The starting design was an 89-residue minibinder, two helices joined by a loop, lying across GvpK from Planktothrix. The structures and outcomes described here are a model's predictions, likely but never verified by measurement.

Target: MGNGLYLYGILPTNRVRPLALHGLDKQPIQTHPVDEFSFLYSETQQERYLASRRNLLGHEDVLEKVMQHGYRSVLPLQFGLIVKIGIMSKHN

Starting design: EEELKEKVKEFLKKYKEPFKEAIEEITKFRRKFYKKLKKEKPDEDGEDEEVVELLEDYQESIKELTSMFQEFIELLLERFVEEFEEENE

The binder's first helix ran from the target's D35, E36 and F37, over the loop carrying L75 and P76, to an acidic helical face formed by E60, D61 and E64. The connecting loop met the target's R53 and R54. The second helix came back across the target's strands, laying the binder's F80 and F84 against a largely hydrophobic surface around L5 and Y41. Each candidate was made from the best design so far, the parent sequence, and every substitution named is in the binder.

The first candidate, I26A, shortened a first-helix isoleucine that rested on the target's L75 and P76. Predicted affinity was higher, and this became the parent sequence. The alanine only grazed those residues, but the binder's Y58 and I62 now reached target P76, and its Q59 hydrogen-bonded to the backbone of target F79. Removing bulk probably let the second helix settle closer to this loop.

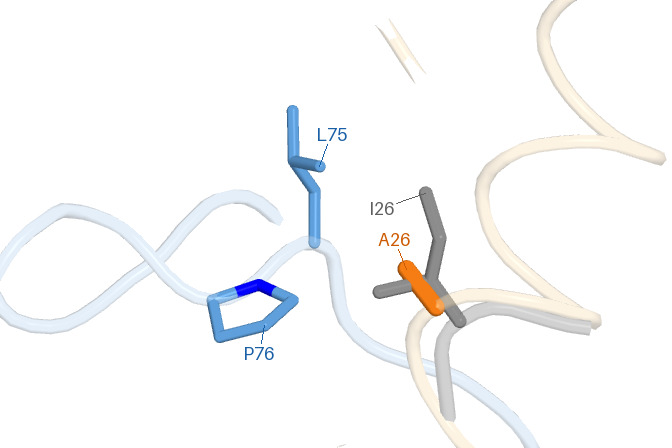
I26A beside target L75 and P76, with the old side chain gray, the new one orange and the target's residues blue. The close-ups each come from a single predicted structure, whose polar contacts are dashed; the text goes by what most predictions agree on, which may be fewer bonds.

L12E put a charge in place of a first-helix leucine that touched target F37. Computed binding was about the same, and the parent sequence stayed. The glutamate lay against target D35, near the like charges of both D35 and E36. That looked unfavorable, but a side chain at the edge of the interface may have had enough solvent around it to compensate.

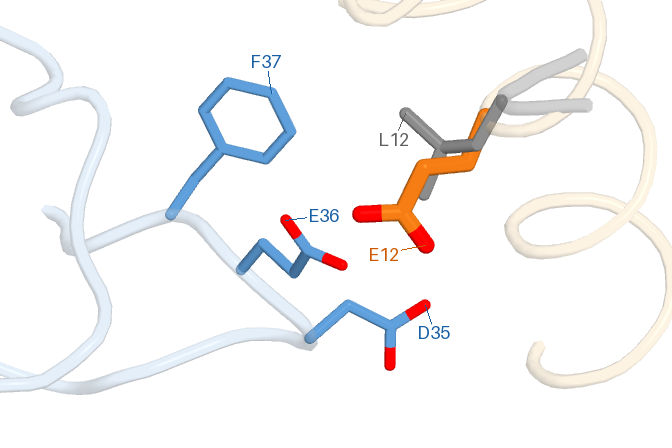
L12E with target D35, E36 and F37.

Y34F, P42T, L76V and F80S came together. Y34 had lain along the target's L57, E60 and E64 and hydrogen-bonded to D61, while P42 skimmed target R53. In the second helix, L76 had covered target F37 and F39, and F80 had spanned target L5, L7, H32, F39 and Y41. Predicted affinity was far lower. Phenylalanine could not make the hydrogen bond, valine touched only target V34, serine kept only target F39, and threonine changed little. Uncovering the hydrophobic strands was a plausible cause, though no substitution was isolated.

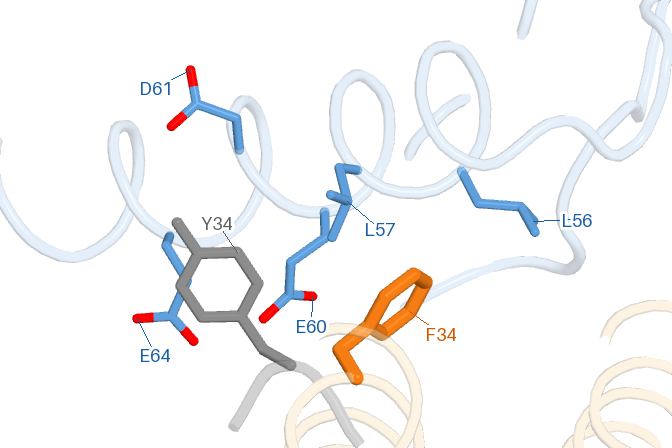
Y34F with target L56, L57, E60, D61 and E64.

Y34R alone then replaced that first-helix tyrosine, with its ring along the target helix and its hydroxyl on D61. The predicted effect was negative. Arginine formed a salt bridge with target D61 and stayed against E60 and E64, but left L57, and the binder's R30 lost its hydrogen bond to the backbone of target E60. In this setting, the new charge pair apparently did not repay the loss of the ring's fit.

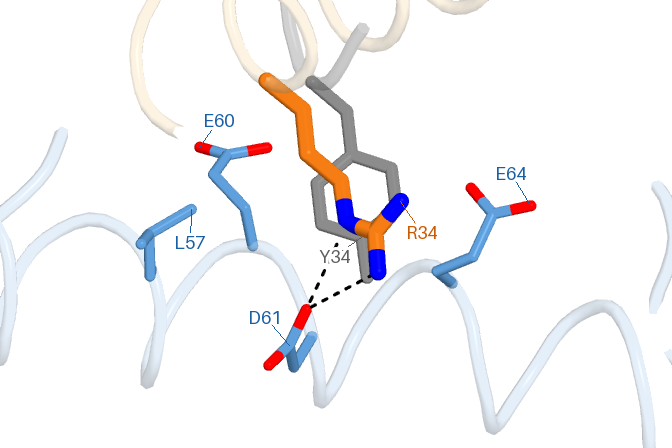
Y34R with target L57, E60, D61 and E64.

Another candidate combined T27M, K41E, E44V and L77Y. T27, in the first helix, had touched target M67 and S73 and hydrogen-bonded to the backbone of V74. The loop residues K41 and E44 had made backbone hydrogen bonds to target R53 and R54, respectively, and the binder's L77 had sat on target F39 and V83. Computed binding went down. Methionine extended to target P76, and tyrosine traded target F39 for L7, but the hydrogen bonds at positions 27, 41 and 44 all disappeared. Those losses may together have outweighed the added bulk.

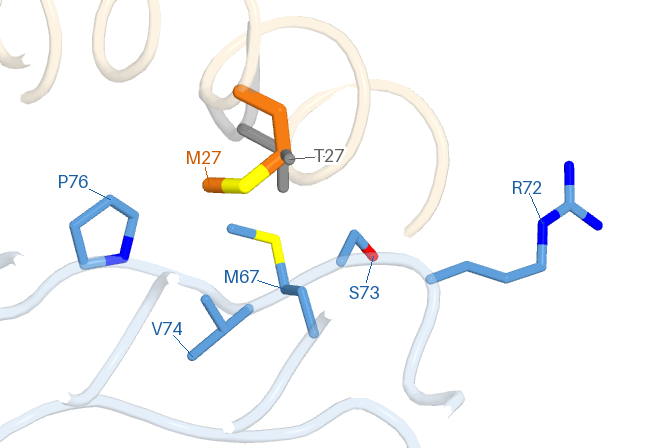
T27M with target M67, R72, S73, V74 and P76.

I23K, Y34S, L76M and R79K were tried as a set. I23 had nestled against the target's S73, V74 and L75, Y34 against its acidic helix, and L76 against its F37 and F39, while R79 paired with target D35. Predicted affinity decreased sharply. M76 and K79 preserved their predecessors' contacts, but K23 moved to target M67, S34 scarcely reached target L57, and the binder's V8 and F19 lost their partners. The first helix seemed to have shifted, perhaps because it had given up both a hydrophobic anchor and the tyrosine.

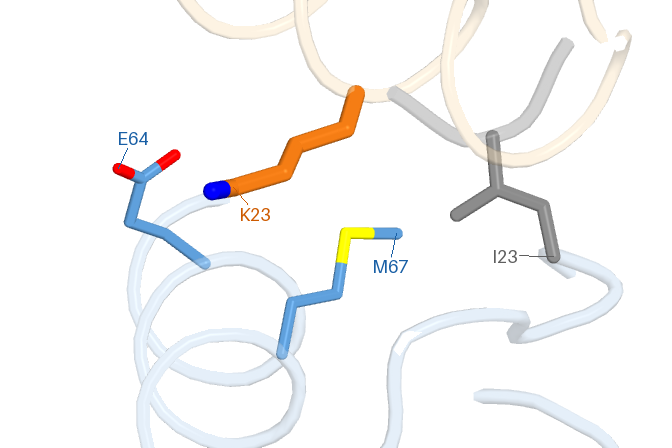
I23K with target E64 and M67, the old binder laid onto the new pose.

The next candidate carried E40S, P42V and E44P in the loop and L77I in the second helix. E40 and E44 had made backbone hydrogen bonds to target R53 and R54, P42 had brushed R53, and the binder's L77 had contacted target F39 and V83. Predicted affinity increased, and all four substitutions passed into the new parent sequence. S40 added a hydrogen bond to target R53, V42 leaned against that arginine, and P44 kept the backbone bond to R54. I77 lay on target L7 and F39. A better-fitting, possibly stiffer loop could explain the gain, as could the isoleucine, and their shares could not be separated.

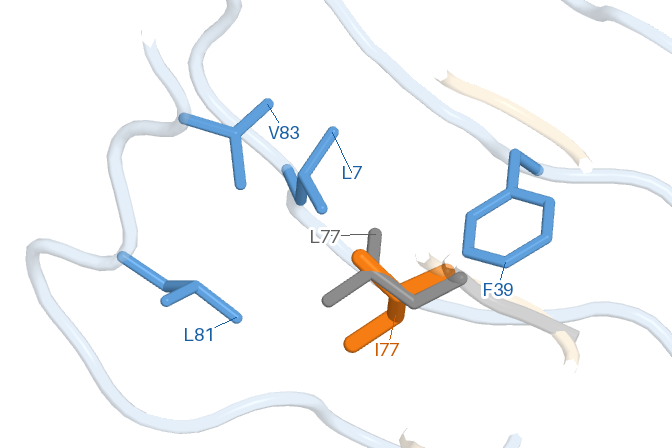
L77I with target L7, F39, L81 and V83.

L37Q, E47D, F72M and R79V touched both helices and the loop. L37 had rested on target L56 and L57, with a backbone hydrogen bond to R53, and E47 had lain by target L50 and hydrogen-bonded to the backbone of A51. F72 had met target F37, and R79 had paired with target D35. The predicted effect was strongly negative. Glutamine retained only target L57, D47 and M72 found no lasting partner, and valine kept target V34 without the salt bridge. The cost probably accumulated over several sites.

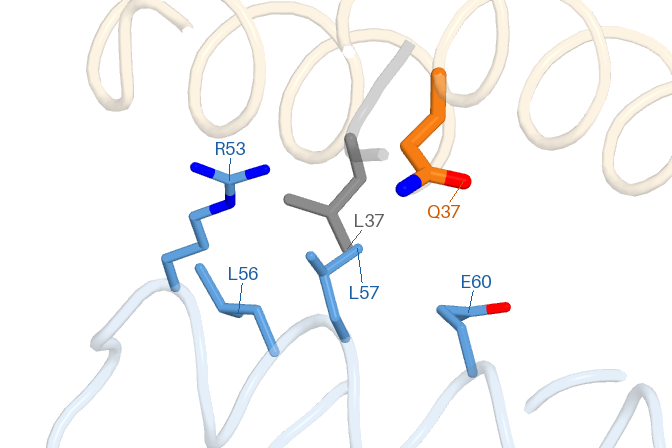
L37Q with target R53, L56, L57 and E60.

D45E lengthened the loop aspartate that formed a salt bridge with target R54. Predicted affinity was essentially unchanged, so the substitution was not kept. Glutamate made the same bridge and also lay along the arginine, suggesting that either acid could reach this flexible partner.

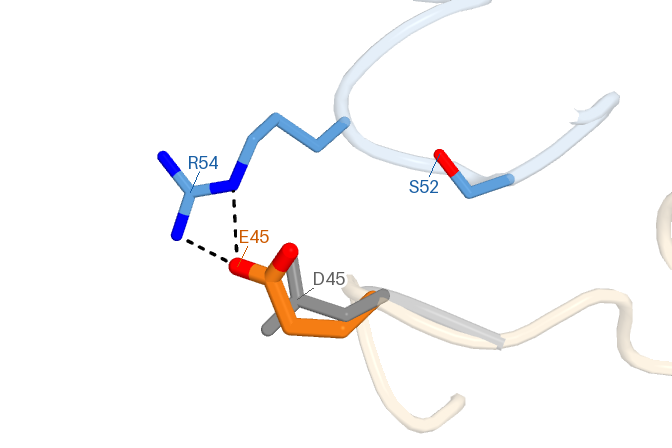
D45E with target S52 and R54.

R30K, Y34R, R79Q and F84M followed. R30 had formed salt bridges with target E60 and E64 and touched L63 and P76, next to Y34 and its hydrogen bond to target D61. R79 had paired with target D35, and F84 had covered target L5, Y41 and I85. The predicted effect was neutral, leaving the parent sequence in place. Lysine preserved the bridges, R34 paired with target D61, glutamine gave up the D35 bridge, and methionine kept the ring's partners while adding target H32. Since Y34R alone had lowered predicted affinity in an earlier parent, its cost apparently depended on context or was offset here.

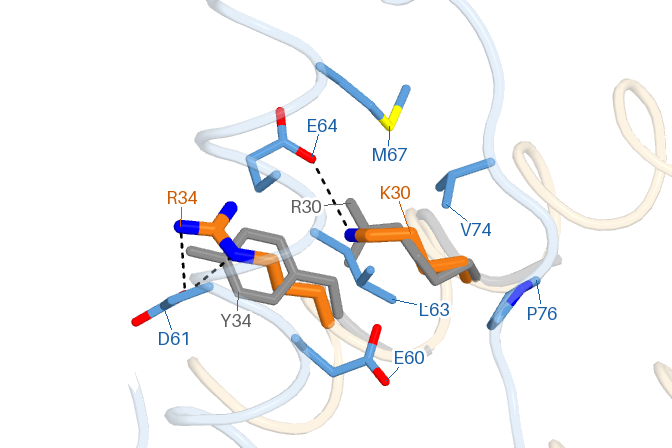
R30K and Y34R with target E60, D61, L63, E64, M67, V74 and P76.

F19T replaced a first-helix phenylalanine that bridged the target's F37 and L75. Computed binding went down. Threonine made no persistent contact, and the binder's V8 and K16 came away from target D35 and E36. A large ring here probably filled the space between the two hydrophobic residues and steadied that end of the helix.

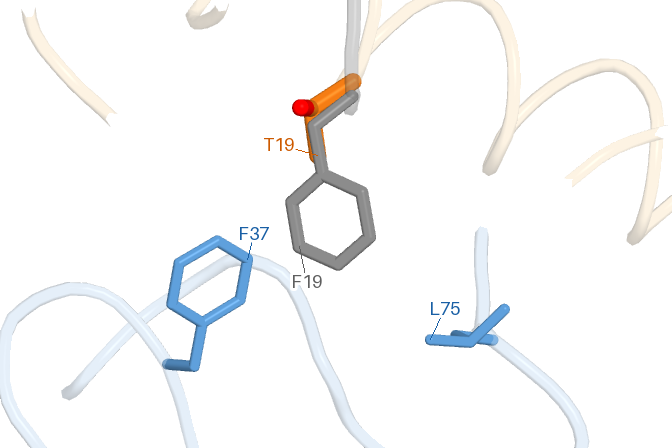
F19T with target F37 and L75.

F19Y altered the same ring, this time with Q59N, F84L and E87T in the second helix. Q59 had touched target Q78 and the backbone of F79, F84 had lain on target L5, Y41 and I85, and E87 had only just reached target H32. Predicted affinity hardly moved, and the set was dropped. Tyrosine held target F37 but not L75, leucine touched target L5 and H32, and N59 and T87 had no stable contacts. Keeping an aromatic ring at 19 may have sufficed, although the contacts did not explain why the other losses cost so little.

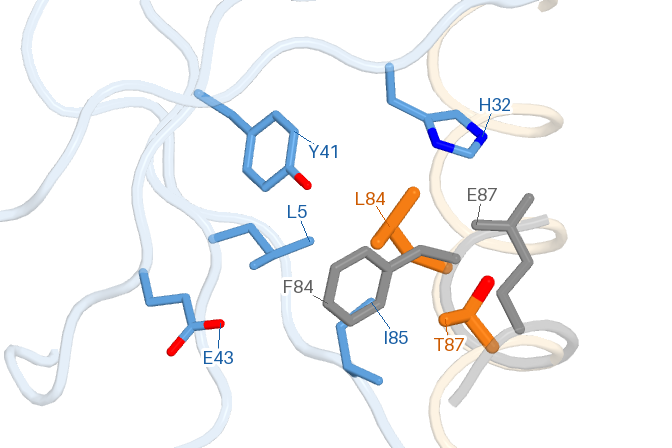
F84L and E87T with target L5, H32, Y41, E43 and I85.

R30Q removed the charge from the first-helix arginine that paired with target E60 and E64. Computed binding held level, and the parent sequence was retained. Glutamine hydrogen-bonded to both the side chain and backbone of target E60 and still touched L63 and P76. The binder's R31 picked up a salt bridge with target E64, which may have made the charge at 30 dispensable.

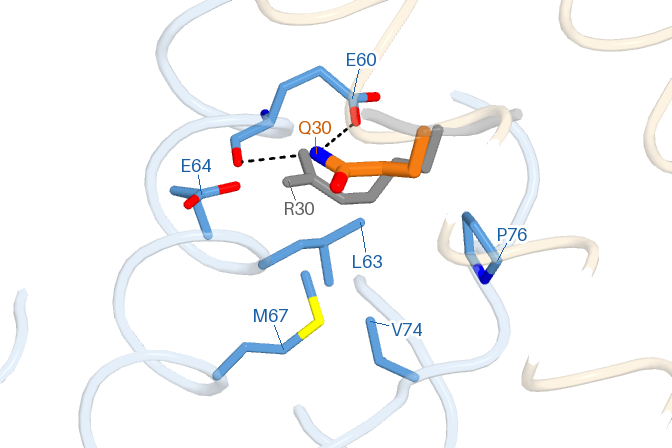
R30Q with target E60, L63, E64, M67, V74 and P76.

F33Y added a hydroxyl to the first-helix ring lying against target E60. There was no appreciable predicted effect, and it was not carried forward. Tyrosine made the same contact without a new hydrogen bond, so the ring presumably did the work in both cases.

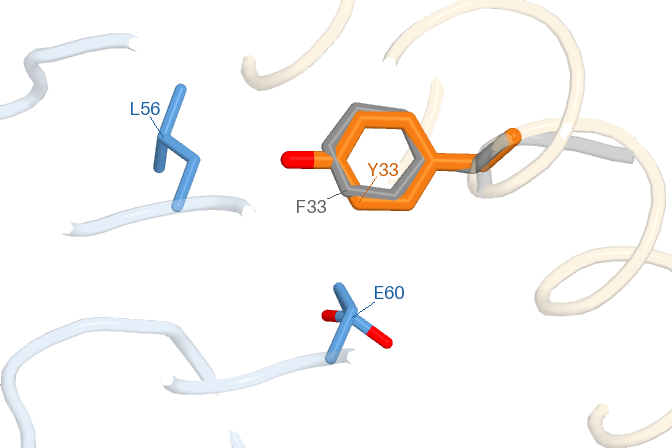
F33Y with target L56 and E60.

L37M exchanged the leucine near the end of the first helix, seated on target L56 and L57, for a more flexible side chain. Predicted affinity stayed about where it was, as did the parent sequence. Methionine kept both contacts and the backbone hydrogen bond to target R53, and also lay against that arginine. Either hydrophobic residue seemed to suit the patch.

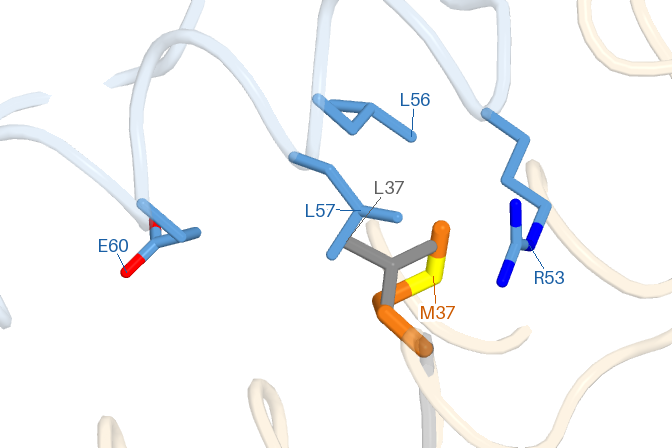
L37M with target R53, L56, L57 and E60.

V51T made a polar residue of the second-helix valine that touched target R53. Computed binding went neither up nor down to any real degree, and the valine stayed. Threonine sat just within reach of target A51, S52, R53 and L56, and the binder's S40 lost a hydrogen bond to R53. These contacts were probably modest contributors individually.

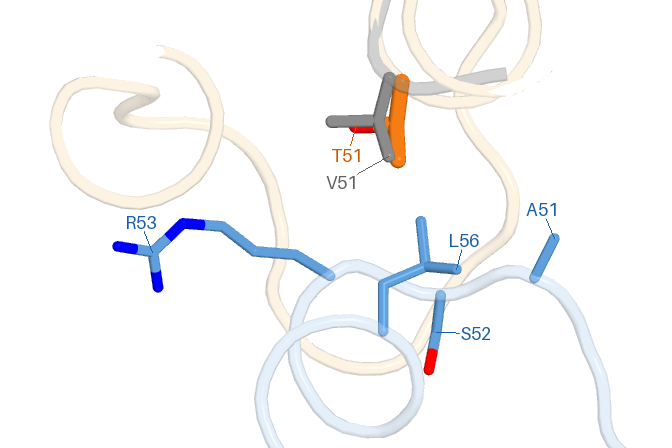
V51T with target A51, S52, R53 and L56.

E83R reversed the charge of a second-helix glutamate that hydrogen-bonded to target H32. Predicted affinity was similar, so the parent sequence stood. Arginine rested against the histidine without that bond, which suggested little preference for charge at this rim.

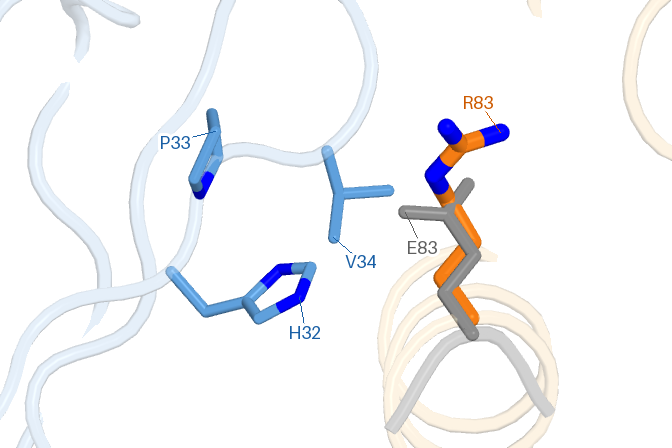
E83R with target H32, P33 and V34.

S40Q enlarged the loop serine that hydrogen-bonded to target R53 through both backbone and side chain. The predicted effect was negligible, and the serine was kept. Glutamine retained only the backbone bond, so the serine's extra bond was unlikely to explain the earlier gain by itself.

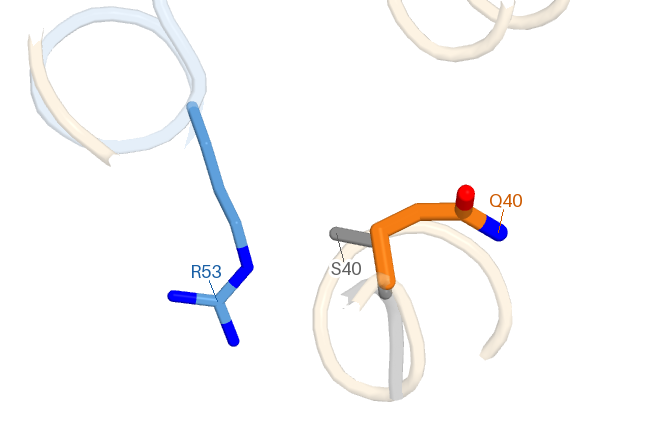
S40Q with target R53.

The best design overall carried I26A, E40S, P42V, E44P and L77I. Its predicted affinity was far higher than that of the starting design, and its interface was modelled with confidence.

Final design: EEELKEKVKEFLKKYKEPFKEAIEEATKFRRKFYKKLKKSKVDPDGEDEEVVELLEDYQESIKELTSMFQEFIELLIERFVEEFEEENE

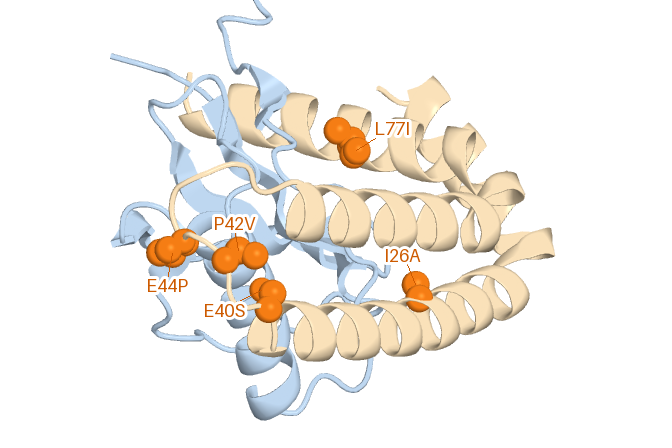
The whole final complex, with the target pale blue, the binder pale orange and the side chains that differ from the start as orange spheres.

Taken together, the predictions favored continuous hydrophobic cover over the target's strands and its L75 and P76 loop, with a small residue at binder position 26 to let both helices approach. They favored an aromatic ring at binder position 19, against target F37, and tyrosine at 34, where ring and hydroxyl both met the target's acidic helix. On the less direct evidence of combined substitutions, they also favored hydrophobic side chains at binder positions 23, 37, 72, 76 and 77, a large one at 80, and a hydrogen-bonding threonine at 27. Around target R53 and R54, the preferred binder loop held S40, V42 and P44, making backbone hydrogen bonds, with either acid at 45.

Binder position 30 accepted a long polar side chain with or without charge, and positions 12, 40, 51 and 83 tolerated the changes tried. What the predictions disfavored was trading large hydrophobic or aromatic anchors for small or polar residues, and a new salt bridge was no dependable replacement for a well-fitted ring.